The binder covered a surface of the target, an antibiotic biosynthesis monooxygenase from Desulfovibrionaceae, where largely hydrophobic strands meet a helical stretch and a charged loop.

Target sequence: METICVHVLFEARPGFGDRLAKVLLRLQDNSRKDSGCLQYDMHRLPDDPDQFMLYERWESQELLDAHLGAEHLAGVQKEMADVLVDKPLITIWNPLKGE

Starting binder: RVETIVKFTRGGKPLFDLLLVTNGKDVVAWIWYYDLGVSDELIKKALPDMGEIIKRLRKNANDKKSVKKVIKEFNFKEYGVDVEPEMHN

Predicted starting complex, target first:
């Protein structure tokens, strides 16, 4: 069973950083309660308050699928479309494993 | 990294996109809204179907023909929307 590691970059429209931060914190709190969520941590760029980074870890694809179909996420994604410059940048990572 | 966008439109106007990101094994998705007036009822009806699309495409989310084939199995026209995949490398 391989952990799924996800990195997301969000860019708020100029001056919308505080508004985005509130939405992202709600997303963080709700996502941490979803079954299979191992990590869901929001970060804010110190030199640009409109840029944020999210790091996620999930137990399995099946549990990530359930999260991706959750109504709380769809509602937050709708709110975020009003404050984000564009689609978030999503990348999938593997943990760096020792031998 | 491959990014597939499944575009949902009504009367030629964009409503939202389903963004699919895959490494060939894992899939992550995001809904990007263009029309903030999209009704909650449409989203609630579409969410289970979008979840099934993601599930069926795990292995083939980077293949436009496979995405089109899976999308045809769902009746989005009943919701008054048209659906079309777009591939990005």
């Amino acid at each position: 069973m391989e952990t799924i590691c996800v990195h997301v970059l969000f860019e708020a429209r100029p001056g919308f950083g505080d508004r985005l931060a509130k939405v992202l914190l709600r997303l963080q709190d709700n996502s941490r309660k979803d079954s299979g969520c191992l990590q869901y941590d929001m970060h804010r760029l110190p030199d640009d308050p409109d840029q944020f980074m999210l790091y996620e870890r999930w137990e399995s694809q099946e549990l990530l699928d359930a999260h991706l179909g959750a109504e709380h996420l769809a509602g937050v994604q709708k709110e975020m479309a009003d404050v984000l410059v564009d689609k978030p940048l999503i990348t999938i990572w593997n943990p760096l494993k020792g031998e | 990294r491959v990014e597939t966008i499944v575009k949902f439109t009504r009367g030629g106007k964009p409503l939202f996109d389903l963004l699919l990101v895959t490494n060939g094994k894992d899939v992550v998705a995001w809904i990007w809204y263009y029309d903030l007036g999209v009704s909650d009822e449409l989203i609630k009806k579409a969410l289970p179907d979008m979840g099934e699309i993601i599930k069926r495409l795990r292995k083939n989310a980077n293949d436009k023909k496979s995405v089109k084939k899976v999308i045809k199995e769902f009746n989005f026209k009943e919701y008054g929307v048209d659906v079309e995949p777009e591939m990005h490398n």

All structures and outcomes here were computed, with effects on binding inferred from how the predicted interfaces scored. Each variant was built on the best design so far, the template, and every edit was to the binder.

## Asp17Tyr

Asp17, on the binder's second strand, lay against target Lys87 and formed a salt bridge with it. The variant was a far poorer predicted binder and could not be placed reliably. Tyrosine lacks the charge for that bridge, a likely cause.

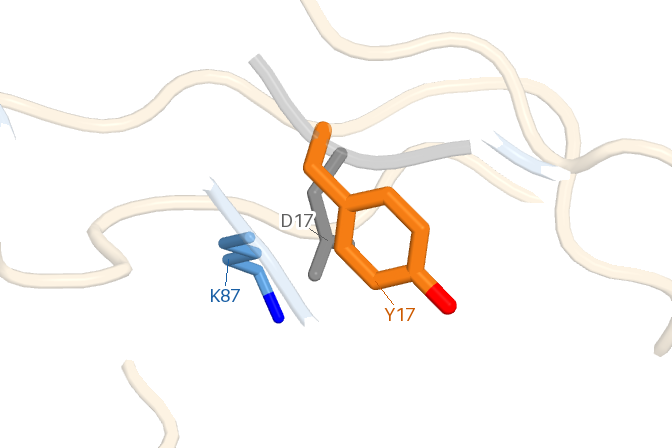
Asp17Tyr overlaid on the template's pose near Lys87, with the old side chain gray, the new one orange and target residues blue. Throughout, dashed lines are the polar contacts of just the one model drawn; the text goes by what most predictions agree on, which may be fewer bonds.

## Arg1Leu + Asp17Ser

Alongside the edit to the bridging Asp17 came one at the terminal Arg1, which grazed target Leu89, Ile90 and Thr91. The modelled interaction got much weaker, again with no dependable pose. Serine is small but also neutral, suggesting that charge mattered more than bulk.

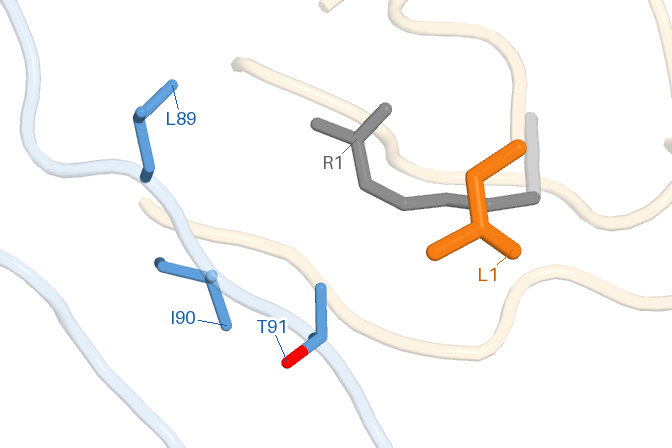
Arg1Leu beside target Leu89, Ile90 and Thr91.

## Arg1Tyr + Asp17Leu

The same lightly touching arginine and salt-bridged aspartate became hydrophobic residues. This made a far poorer predicted binder, its placement uncertain. The loss of Asp17 was common to all three variants, and the effect of Arg1 was never isolated.

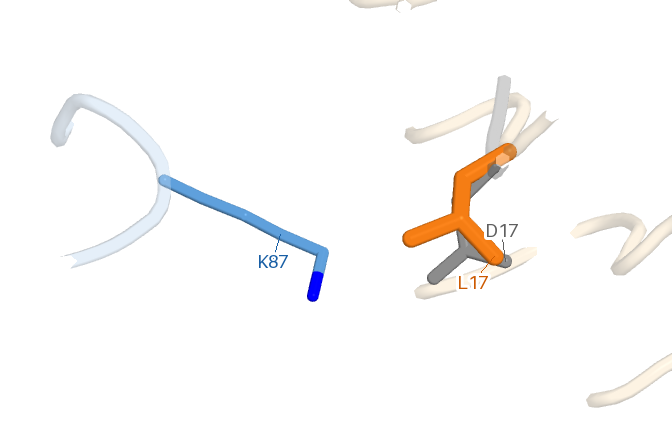
Asp17Leu overlaid on the template's pose near target Lys87.

## Leu19Tyr

Leu19, further along the second strand, brushed target Pro88 and Ile90. The modelled interaction held about level. Tyrosine reached target Lys87, but binder Asp17 lost its hold on that lysine and binder Tyr33 its hydrogen bond to the target Ala74 backbone, so gains and losses may have cancelled.

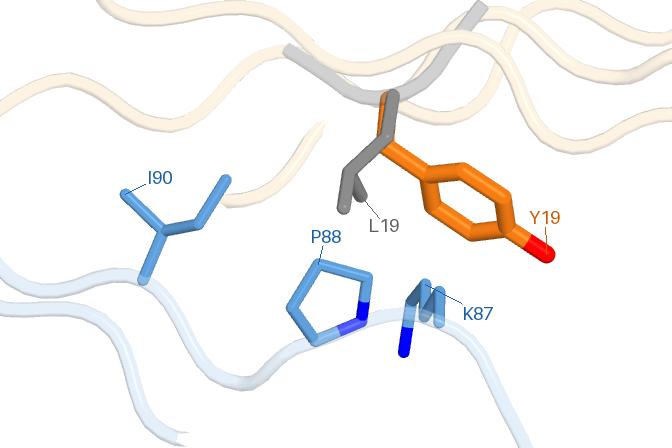
Leu19Tyr with target Lys87, Pro88 and Ile90.

## Asp26His

Asp26, in the loop before the binder's third strand, rested on target Ile4 and Ile92. The variant was a better predicted binder and became the template. Histidine kept only Ile4, and the binder's contacts with target Glu71 and the Ala74 backbone slipped. With no contacts gained, the benefit may have come from removing a negative charge beside hydrophobic side chains and target Glu2.

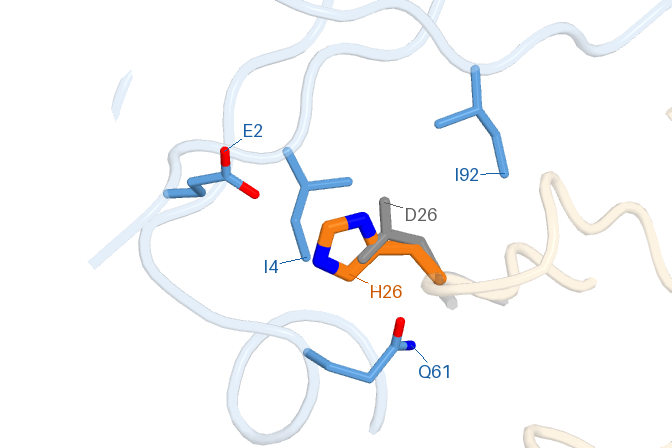
Asp26His among target Glu2, Ile4, Gln61 and Ile92.

## Val27Thr

Val27, on the third strand, hydrogen-bonded to target Gln61 through the backbone. Predicted binding was essentially unchanged. Threonine kept the bond, which needs no particular side chain, and binder His26 gained its own to Gln61 without evident benefit.

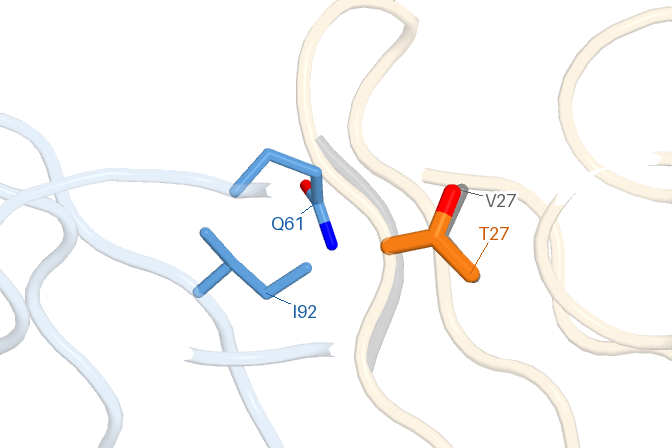
Val27Thr near target Gln61 and Ile92.

## His26Tyr

The template's His26 leaned on target Ile4. With tyrosine, the modelled interaction was about as strong, so histidine stayed. The larger ring also reached target Ile92, but the tie suggests that shedding aspartate mattered more than the choice of ring.

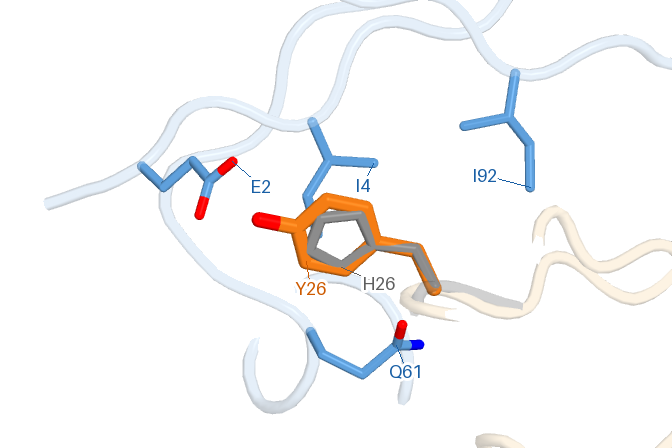
His26Tyr among target Glu2, Ile4, Gln61 and Ile92.

## Ile31Leu

Ile31, on the third strand, only skimmed target Gln77. The variant was a comparable predicted binder. Leucine, an isomer, sat just as lightly there, and a new contact between binder Trp30 and target Leu73 apparently added little.

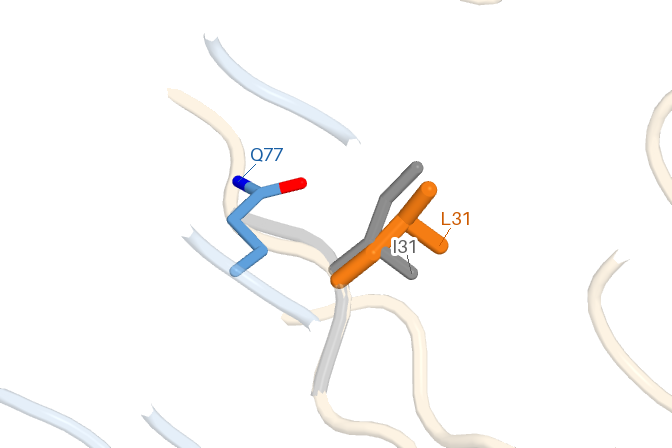
Ile31Leu next to target Gln77.

## Val27Ile + Asp40Glu

Val27 made the backbone bond to target Gln61, while Asp40, on the binder's first helix, formed a salt bridge with target Lys78. The modelled interaction hardly moved. Both links survived, as expected for edits that each add a carbon and preserve the chemistry.

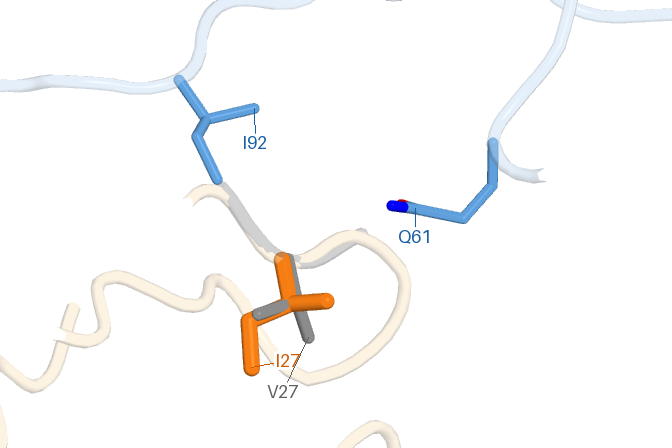
Val27Ile near target Gln61 and Ile92.

## Val28Ala + Tyr33Phe

Both residues lay on the third strand, Val28 against target Val6, Ile90 and Ile92, and Tyr33 against target Gln77 and Lys78. The modelled interaction got stronger, and both edits entered the template.

Alanine retained only Ile92, phenylalanine kept tyrosine's partners, and binder Asp40 lost its salt bridge. However, binder Ala29, Trp30 and Ile31 gained packing with target Leu68, Ile90 and Gln77, respectively. A smaller residue at 28 may have let the strand settle closer, though neither edit was tested alone.

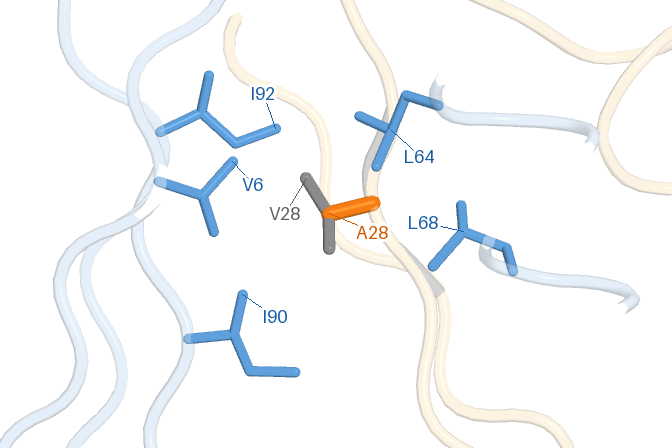
Val28Ala with target Val6, Leu64, Leu68, Ile90 and Ile92.

## Glu41Lys + Tyr79Met

Neither Glu41, in the first helix, nor Tyr79, in a loop, touched the target consistently. The result was a poorer predicted binder. Their replacements also stayed clear, while small contacts shifted elsewhere. Position 41 turning positive near the helix's approach to target Lys78 may have hurt, as might losing an aromatic within the binder.

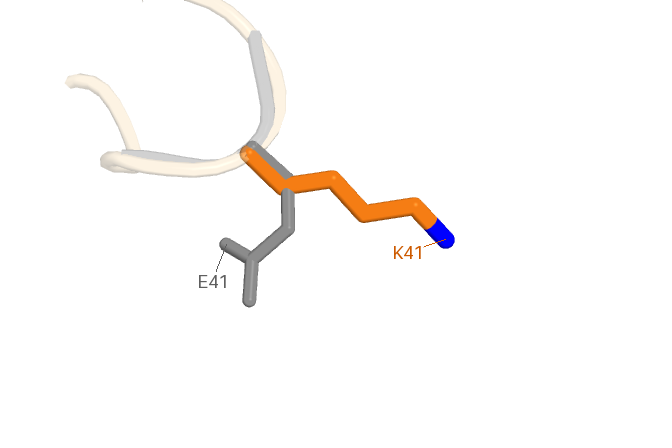
Glu41Lys, with no target residue close enough to draw.

## Lys59Glu + Glu78Lys

These edits reversed charges at Lys59, in the first helix, and Glu78, in a loop, neither in lasting contact with the target. The modelled interaction weakened. The contacts were unchanged and offer no explanation.

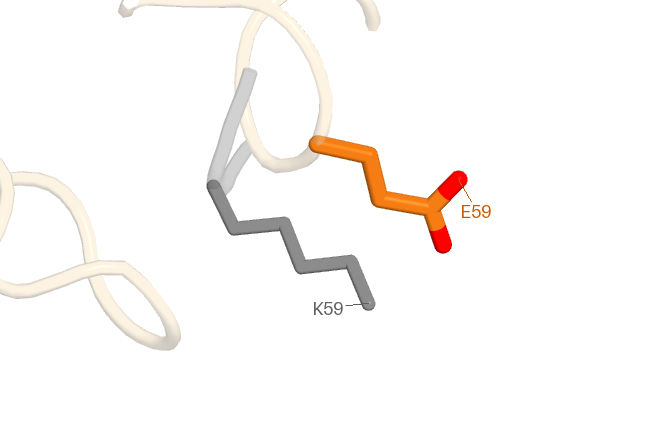
Lys59Glu, with no target residue nearby.

## Leu20Phe + Arg56Ile

Leu20, on the second strand, and Arg56, on the first helix, lay outside the interface. Predicted binding stayed much the same. The new residues remained outside, and changes elsewhere may have balanced: binder Asn23 bonded to the target Ile92 backbone and binder Arg58 bridged to target Glu62, while packing with target Leu68, Ala74 and Thr91 was lost.

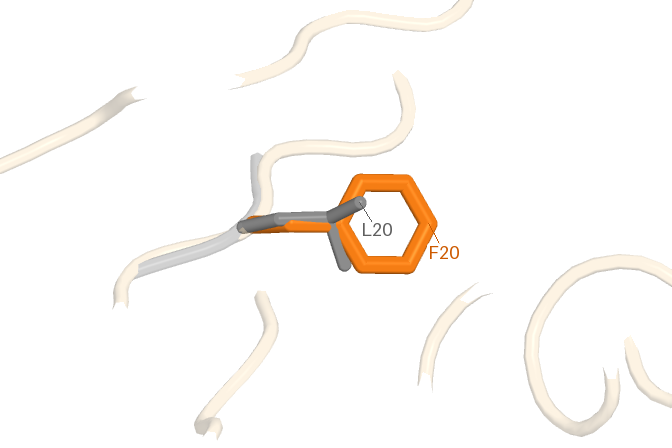
Leu20Phe, out of reach of target residues.

## Met50Gln + Lys65Glu

Met50, in the first helix, and Lys65, in the second, had no regular partner on the target. This variant was a poorer predicted binder. Neither new residue found one, and binder Ile31, Leu36 and Lys44 lost contact with target Gln77, Asp82 and Glu71, respectively. Those losses perhaps outweighed gains at target Lys87 and Ile92.

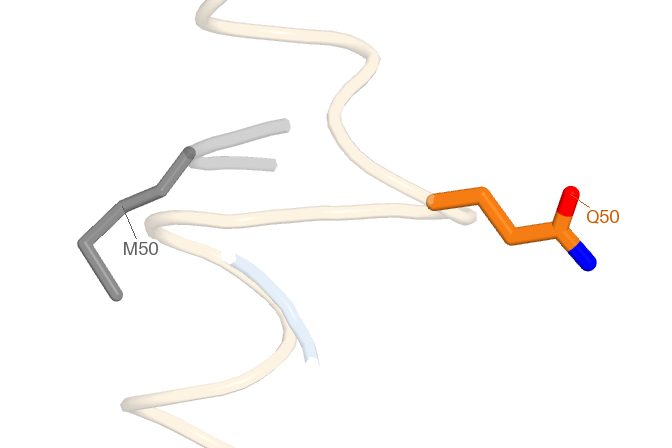
Met50Gln, with the old binder overlaid on the new pose and no target residue in range.

## Leu20Phe + Ala61Pro

Leu20 and Ala61, a loop residue after the first helix, both stood off the target. The modelled interaction became much weaker. Their replacements stood off too, and the helix traded its packing against target Glu71 for a salt bridge from binder Lys44. Since Leu20Phe had been tolerated in another pairing, suspicion falls on proline, whose rigid backbone may have strained the loop.

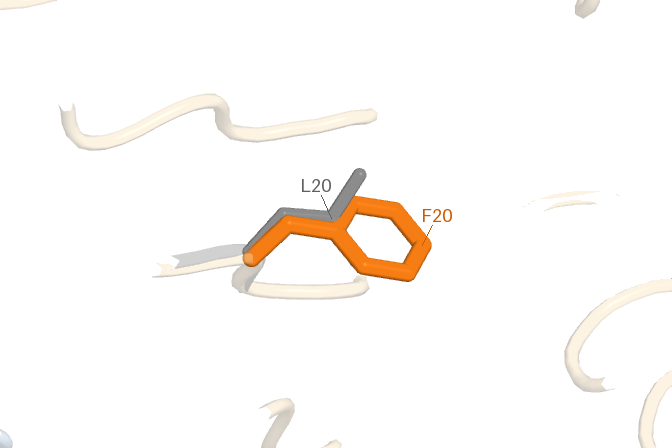
Leu20Phe, with no target residue close by.

## Asp49Leu + Met50Gln

Asp49 and Met50, neighbours in the first helix, made no persistent contact with the target. Together the edits gave a better predicted binder, which became the template.

Leu49 stayed off the target, but Gln50 hydrogen-bonded to the backbone of target Leu68, and binder Arg1 left target Thr91. Glutamine's amide suits an exposed backbone, yet it had made no such bond when paired with Lys65Glu. Leu49 may have helped position it, or helped by removing a negative charge.

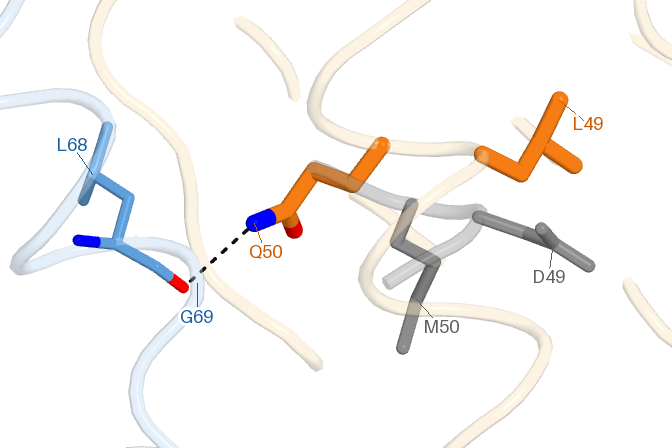
Met50Gln and Asp49Leu near target Leu68 and Gly69.

## Lys25Asn + Ala29Met

Binder Lys25, in a loop, formed a salt bridge with target Glu2, and Ala29, on the third strand, sat against target Leu68. The modelled interaction got weaker, so the template stood. Asparagine gave up the bridge and merely grazed target Gln61, while methionine kept to Leu68. The lost charge pair or crowding at 29 could be responsible, and a new bond from binder Asn23 to the target Ile92 backbone did not compensate.

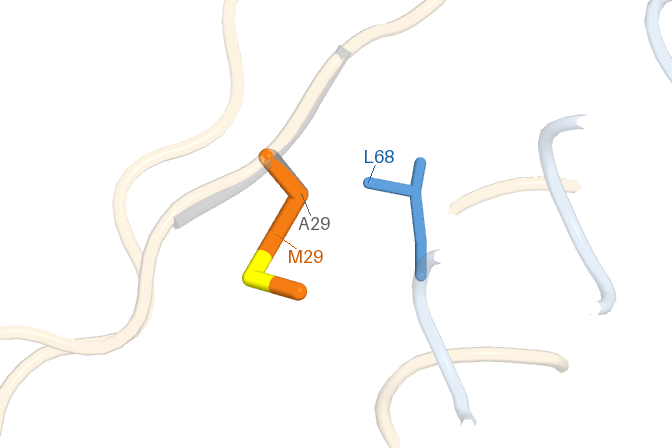
Ala29Met against target Leu68.

## The resulting design

The best design carried Asp26His + Val28Ala + Tyr33Phe + Asp49Leu + Met50Gln. It was a far better predicted binder than the start, with a confidently modelled interface.

Final binder: RVETIVKFTRGGKPLFDLLLVTNGKHVAAWIWFYDLGVSDELIKKALPLQGEIIKRLRKNANDKKSVKKVIKEFNFKEYGVDVEPEMHN

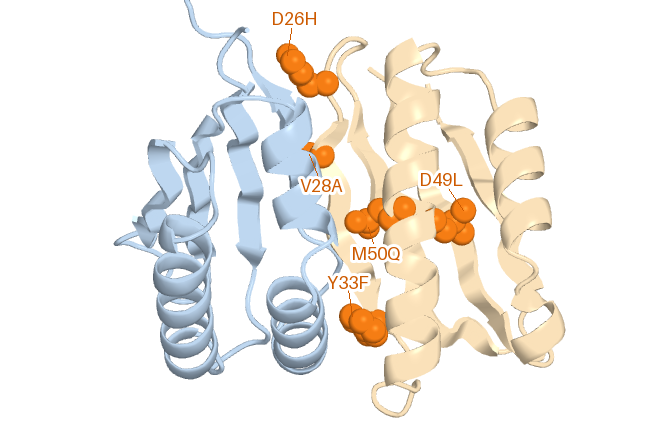
The final complex, target pale blue and binder pale orange, with side chains changed from the start as orange spheres.

## What the target wants

The predictions favor an aromatic third strand at the centre. Binder Trp30 lay against target Phe10, Gln77, Met80, Pro88 and Ile90, and Trp32 against target Ala81, Leu84 and the Asp86 to Pro88 loop, though neither was varied. Phe33 covered target Gln77 and Lys78, while the backbone at binder positions 27, 36 and 38 bonded to target Gln61 and Lys78.

Around that core, the models favor aspartate at binder position 17 facing target Lys87, and a largely neutral ring at 26. On evidence from paired edits, they also favor lysine at 25 facing target Glu2, small residues at 28 and 29, and leucine at 49 with glutamine at 50. Conservative edits at 27, 31 and 40 made little predicted difference.

The predictions argue against neutralizing Asp17, keeping aspartate at 26 and, less certainly, placing proline at 61. Charge reversals away from the interface also call for caution, since every variant carrying one was a poorer predicted binder.